The target is a 50S ribosomal protein L7ae family protein from Mesoaciditogaceae.

Target sequence: MEDRDASVHGRRVQRFMKEKDEKQILGMLGFAAKTGKIVLGQKALKSYITNFQSDKILIFASDRGESVDSLIKKCKSNNVPFVKLNCDKKTIGKAVGKAEVSAVGIIESTFVSGIKKIIYDDSTGGI

Starting minibinder: MSRLSRLIDRLIRLLDSGADEDKVRDALFDVIDALYDDDDNDDDDIEEFARFLSRLARKYPDLYAIGFAALKLYLESRRDD

Predicted complex (target, then binder):
Amino acid sequence: MEDRDASVHGRRVQRFMKEKDEKQILGMLGFAAKTGKIVLGQKALKSYITNFQSDKILIFASDRGESVDSLIKKCKSNNVPFVKLNCDKKTIGKAVGKAEVSAVGIIESTFVSGIKKIIYDDSTGGI
Amino acid sequence: MSRLSRLIDRLIRLLDSGADEDKVRDALFDVIDALYDDDDNDDDDIEEFARFLSRLARKYPDLYAIGFAALKLYLESRRDD
Repeated sequence: MEDRDASVHGRRVQRFMKEKDEKQILGMLGFAAKTGKIVLGQKALKSYITNFQSDKILIFASDRGESVDSLIKKCKSNNVPFVKLNCDKKTIGKAVGKAEVSAVGIIESTFVSGIKKIIYDDSTGGI
Repeated sequence: MSRLSRLIDRLIRLLDSGADEDKVRDALFDVIDALYDDDDNDDDDIEEFARFLSRLARKYPDLYAIGFAALKLYLESRRDD
């Protein structure tokens, strides 16, 4: 199954992201953080992946550690879409008001949908 | 004029001129960033942005949804006084 070619799969979020798309995703993370709509930390993220009953997306830094690989596997098992950004954990940390963030979830469903649409357009239109 | 007002005007002009969705999206995000950067935004500017969002809904419903959610969350956080 060619996820990129099908343009219907969230799995293509594993692909390279355009810099402007990442800036918009980071902006949405900042908005969500300021309004208390993000999930941080390994334990909380595992629960988010398994138990949160609304639209979900996990966002991963490029320089992730082993704990992030565990979360990616859990996303796959639970059919939770995720995106790997090209920016590092310090950049994501800055966007959400922390020193470093390797992974973050969003609990505002409209922002989740918006990020999914950015990713979908990038896989079909590219240019 | 306020930074927010100038950015809203630019966003409106881009939509009216038929600019690409990417350019409209970038301009929308600039407005949202300005809205959150300044806790002392003028109610007239906020109302102008809200009216503009209605016009966005027809052409770019996904951008409308993002803008509406951002405005709603901003207004909710402002009312926590």

None of these binders has been made or assayed, so all structures and binding effects here are predictions.

Round 1 swaps I32M and K72R into the starting binder, a change computed to be strongly favorable. On helix 2, M32 keeps isoleucine's contact with target F31. On helix 4, R72 forms a salt bridge to target E108, where lysine had no lasting partner, and binder D39 also pairs with target K34. The new charge pairs plausibly help, though neither swap is tested alone. This design becomes the reference.

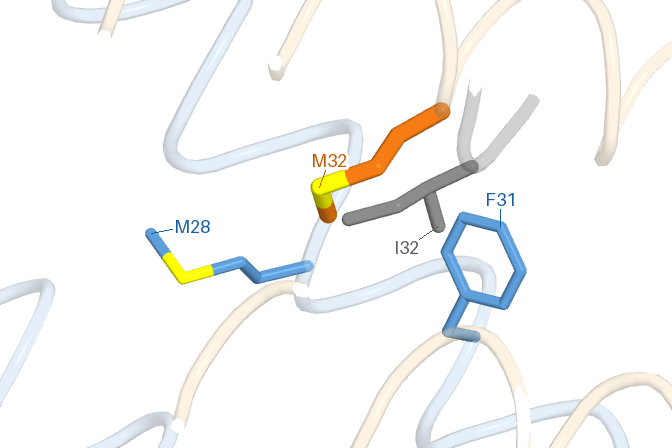
I32M beside target M28 and F31, with the old side chain gray, the new one orange and target residues blue. Dashes in these pictures mark polar contacts in a single prediction; some don't hold up in repeat predictions, and the text doesn't count them.

Round 2 tries E21V with A70V, and the result is computed to be very unfavorable. Binder position 21, on helix 2, gives up a faint contact with target K117. On helix 4, A70 rests against target F31, and valine reaches F111 too. The binder moves and its D26 loses the salt bridge to target K20, so the added bulk may fit poorly. The reference stands.

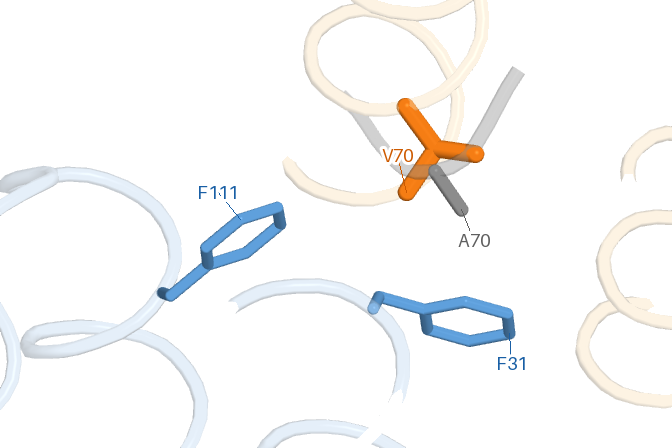
A70V with target F31 and F111.

In round 3, R25Y and L73F are computed to be highly unfavorable. Binder R25 only grazes target Q24, whereas tyrosine hydrogen-bonds to its backbone and reaches I118. Binder L73 lies against target F31, T35 and F111; phenylalanine keeps F111 but trades the others for K37 and E108. The rings seem to displace the binder, whose D26 loses target K20 and Q24. Neither swap is kept.

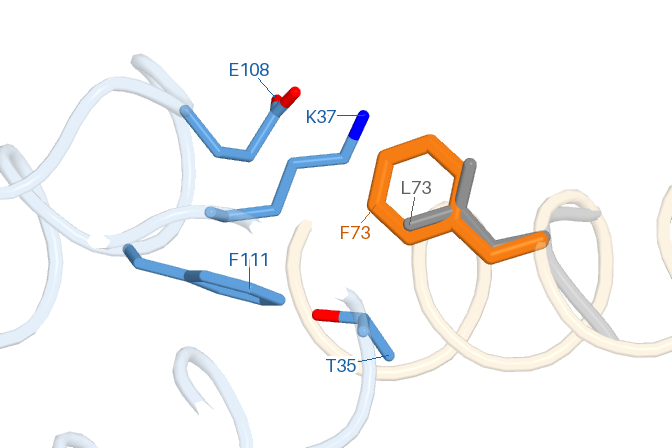
L73F with target T35, K37, E108 and F111, the old binder overlaid on the new pose.

Round 4 pairs D26N with F29L on helix 2 and is computed to be unfavorable. Neutral N26 still hydrogen-bonds to target Q24 but cannot make aspartate's salt bridge to K20. The smaller L29 touches target Q24 but no longer M28. Either loss could matter, and both swaps are dropped.

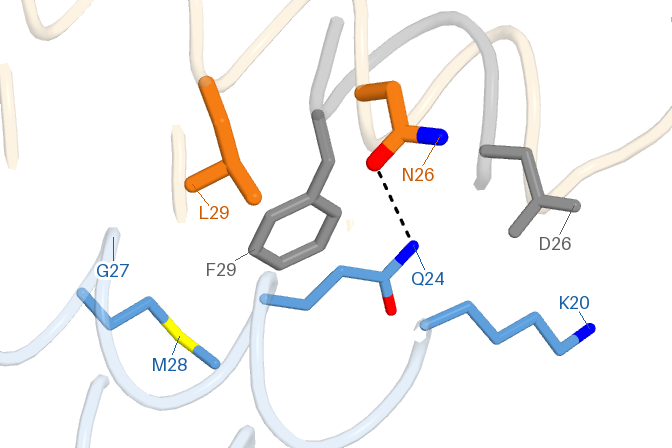
F29L and D26N with target K20, Q24, G27 and M28.

Y36N and A70L, in round 5, are computed to be an unfavorable combination. Binder Y36, on helix 2, covers target G30, F31 and K34; asparagine retains F31 and hydrogen-bonds to K34. L70 adds target F111 to alanine's F31 contact, while binder D39 parts from target K34. The contacts do not settle which swap is responsible, and the reference is unchanged.

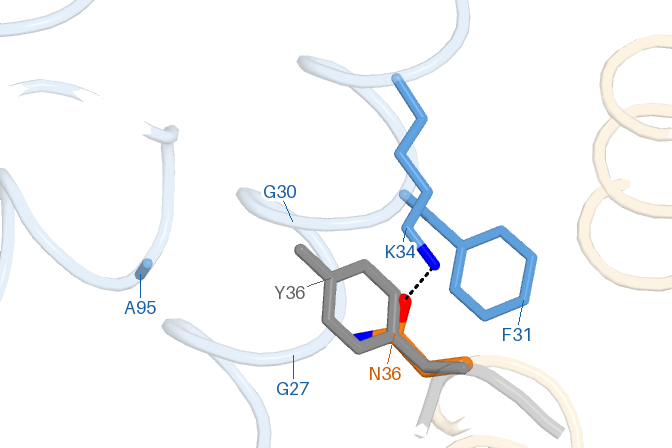
Y36N with target G27, G30, F31, K34 and A95.

For round 6, D26N with Y60W, the computed effect is sharply unfavorable. Binder position 60 sits in a loop and has no stable target contact with either ring. N26 again holds target Q24 but loses K20, and binder D39 lets go of target K34. Lost charge pairing is a likely cost, though tryptophan could act indirectly. Both are discarded.

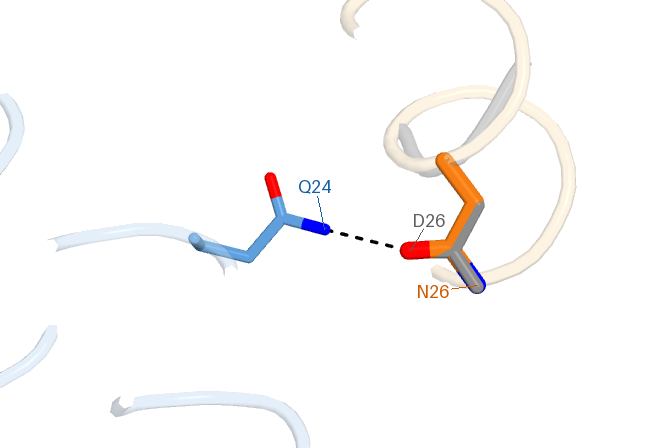
D26N with target Q24, the old binder overlaid on the new pose.

Round 7 combines F29L and Y60E, which is computed to be unfavorable. E60 stays clear of the target, and L29 again misses target M28. Binder D26 also loses target K20, while binder D22 comes near the like-charged target D21. Leucine may be too small to seat this part of helix 2. The reference stays.

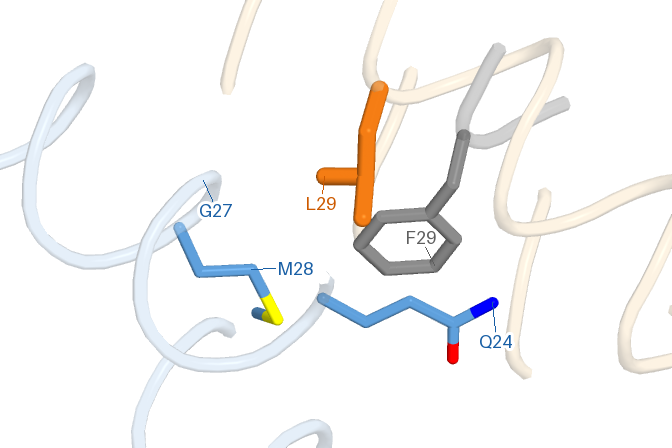
F29L with target Q24, G27 and M28.

Round 8 brings D22E and F29H, computed to be about neutral. On helix 2, E22 preserves aspartate's salt bridge to target K20 and adds one to K18. H29 touches target Q24 and M28 as phenylalanine does, suggesting that a flat ring suits this spot. With no clear gain, the reference is retained.

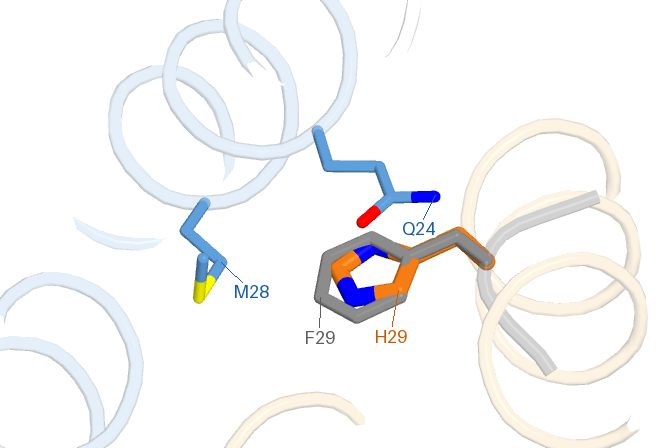
F29H with target Q24 and M28.

The swaps in round 9, R25H and M32F, are computed to be markedly unfavorable. H25 sits more firmly against target Q24 than arginine does, and F32 meets target F31 as methionine does. However, the binder repositions, and its D22 and D26 both lose their salt bridges to target K20. Stiff rings may fit less easily than flexible chains here. Neither carries forward.

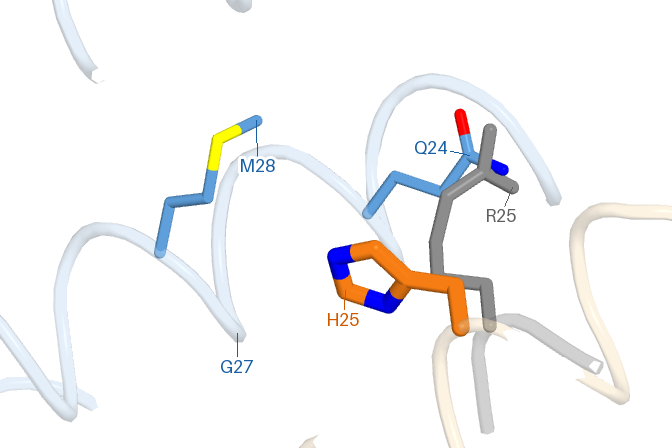
R25H with target Q24, G27 and M28, the old binder overlaid on the new pose.

Round 10, A70I plus E76Y on helix 4, is computed to be unfavorable. I70 touches target F111 as well as F31. Binder E76 only brushes target T35 and K37, while tyrosine leans on T35. Binder D39 loses target K34, and extra contact from a larger residue 70 again brings no predicted benefit. The reference holds.

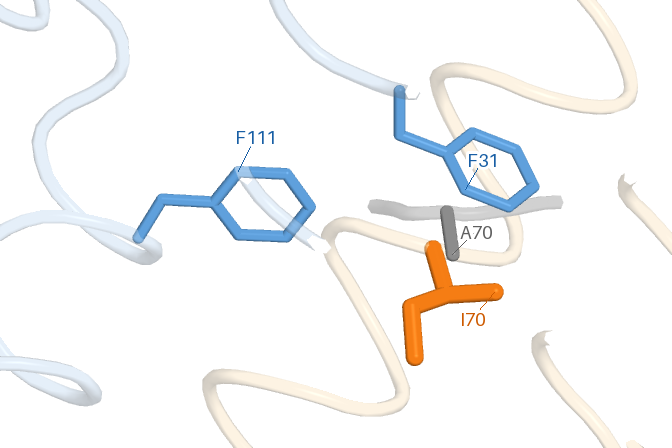
A70I with target F31 and F111.

With A70P and R72E, round 11 is computed to be severely unfavorable. The binder cannot be placed reliably, so its new contacts are unknown. Proline probably disrupts helix 4 where alanine met target F31, and E72 would put a negative charge where arginine paired with target E108. Both are set aside.

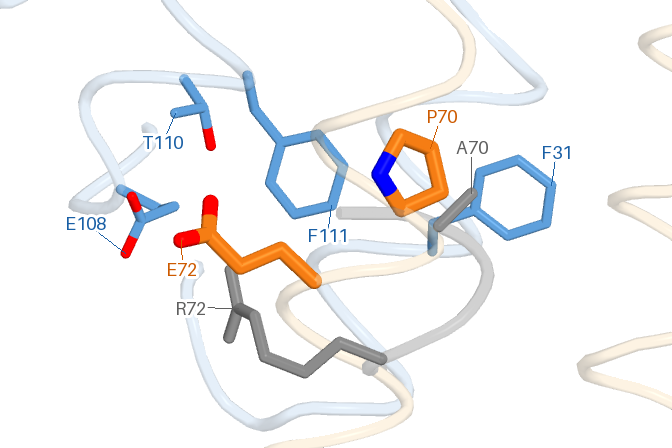
A70P and R72E with target F31, E108, T110 and F111.

Round 12 makes D20E and Y36F, a pair computed to be very unfavorable. Binder loop position 20 has no lasting target contact before or after. Lacking tyrosine's hydroxyl, F36 keeps target F31 and K34 but loses G30. Binder D39 also leaves target K34, and binder L73 slips off target F31. These changes hardly explain so large a drop. The reference remains.

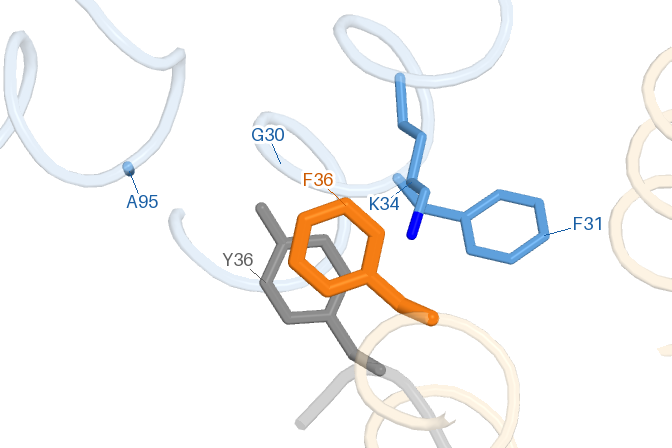
Y36F with target G30, F31, K34 and A95.

D62Y and A70Y, both on helix 4, make round 13 strongly unfavorable by computation. Y62 lies against target K117 but lacks aspartate's salt bridge to it. Y70 touches target F31, as alanine does, but the binder settles differently and its L35, Y36 and D39 lose contacts around target G30, F31 and K34. Crowding and the lost charge may both contribute. Neither swap is adopted.

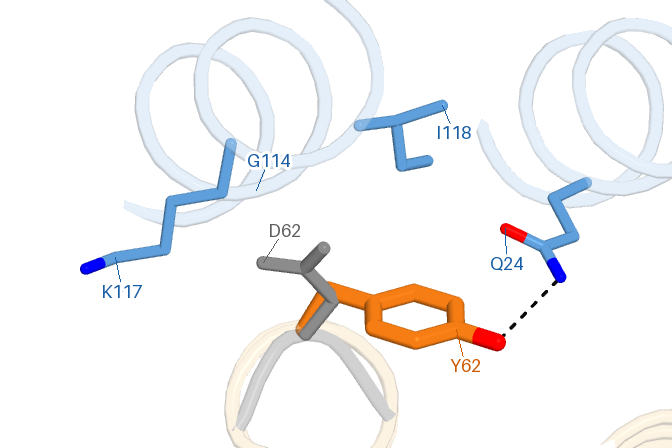
D62Y with target Q24, G114, K117 and I118, the old binder overlaid on the new pose.

Round 14 tests E21K with A70G and is computed to be highly unfavorable. No dependable binding arrangement emerges. Lysine might repel target K117, which glutamate grazed, while glycine removes the methyl group facing target F31 and tends to loosen helices. The reference is unchanged.

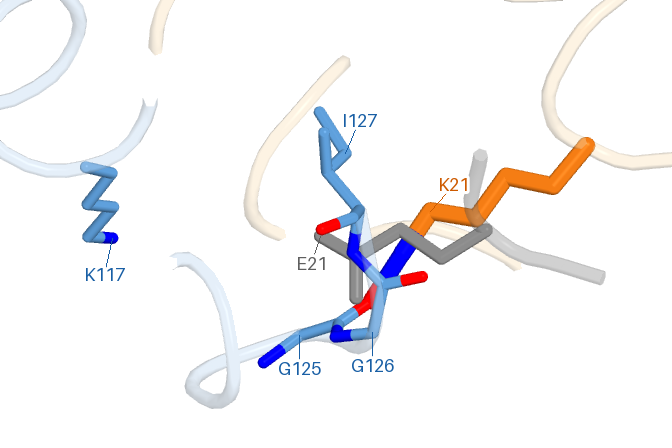
E21K with target K117, G125, G126 and I127.

In round 15, Y36N and L73I are computed to be favorable. N36 gives up target G30, keeps F31 and hydrogen-bonds to K34. I73 retains leucine's contacts with target F31, T35 and F111, and binder I66 gains target M28. Binder D39 loses its bridge to target K34, so that pairing appears dispensable. The contrast with round 5 suggests that the accompanying swap matters, although Y36N is never tested alone. This design is the new reference.

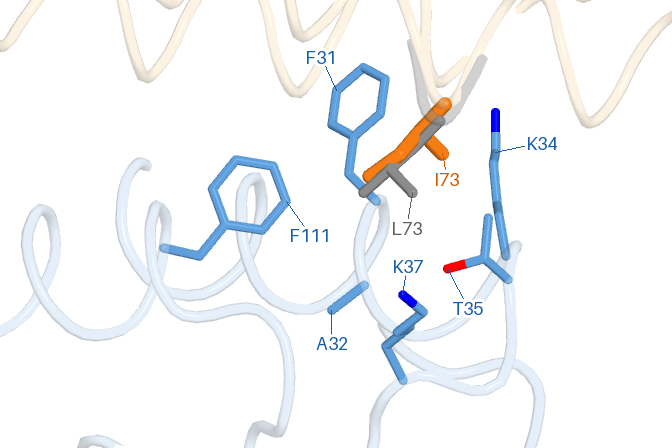
L73I with target F31, A32, K34, T35, K37 and F111.

Round 16 adds A69T and S77V on helix 4, also computed to be favorable. T69 keeps alanine's contacts with target T110 and F111 and extends to E108. V77 rests against target K34, where serine had no stable contact. These modest enlargements probably fill space along the interface edge, and both are kept.

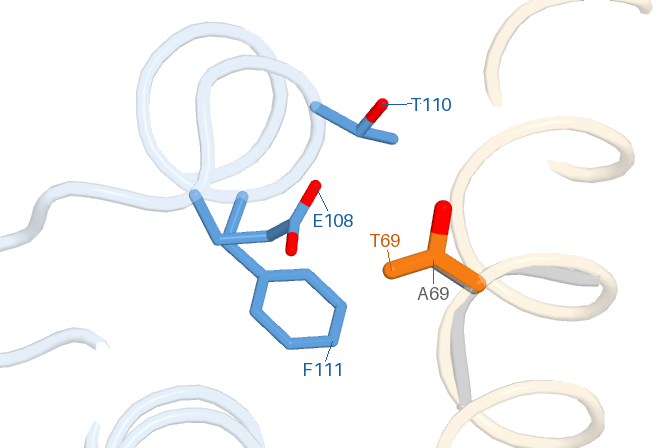
A69T with target E108, T110 and F111.

The round 16 design is the best overall. It carries I32M, Y36N, A69T, K72R, L73I and S77V, and is computed to be far more favorable than the start, with a confidently predicted interface.

Final sequence: MSRLSRLIDRLIRLLDSGADEDKVRDALFDVMDALNDDDDNDDDDIEEFARFLSRLARKYPDLYAIGFTALRIYLEVRRDD

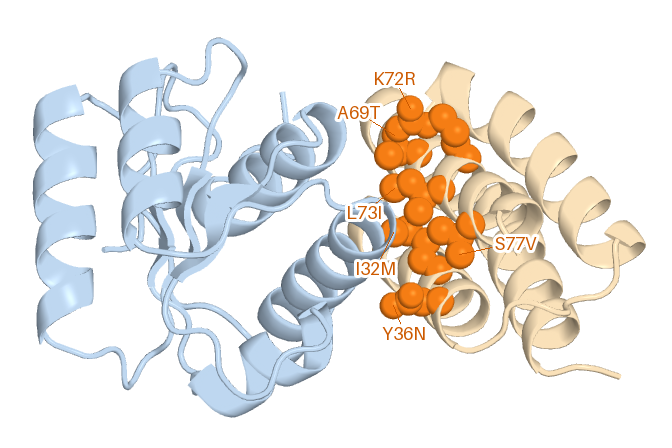
The final complex, with the target pale blue, the binder pale orange and side chains that differ from the start as orange spheres.

The predictions favor a binder whose helices 2 and 4 cover the target's hydrophobic M28, F31 and F111. That calls for a ring at binder position 29, methionine at 32, aliphatic residues at 66 and 73, and alanine at 70, with compact T69 and V77 at the edge. Around this patch, they favor complementary polar groups: acids at binder 22 and 26 for target K20, aspartate at 62 for target K117, arginine at 72 for target E108, and asparagine at 36 to hydrogen-bond to target K34.

Because swaps come in pairs, individual effects remain inferences. Still, the predictions argue against replacing binder A70, removing the charge at 26 or 62, reversing it at 21 or 72, using leucine at 29, or introducing rings at 25, 32 or 73.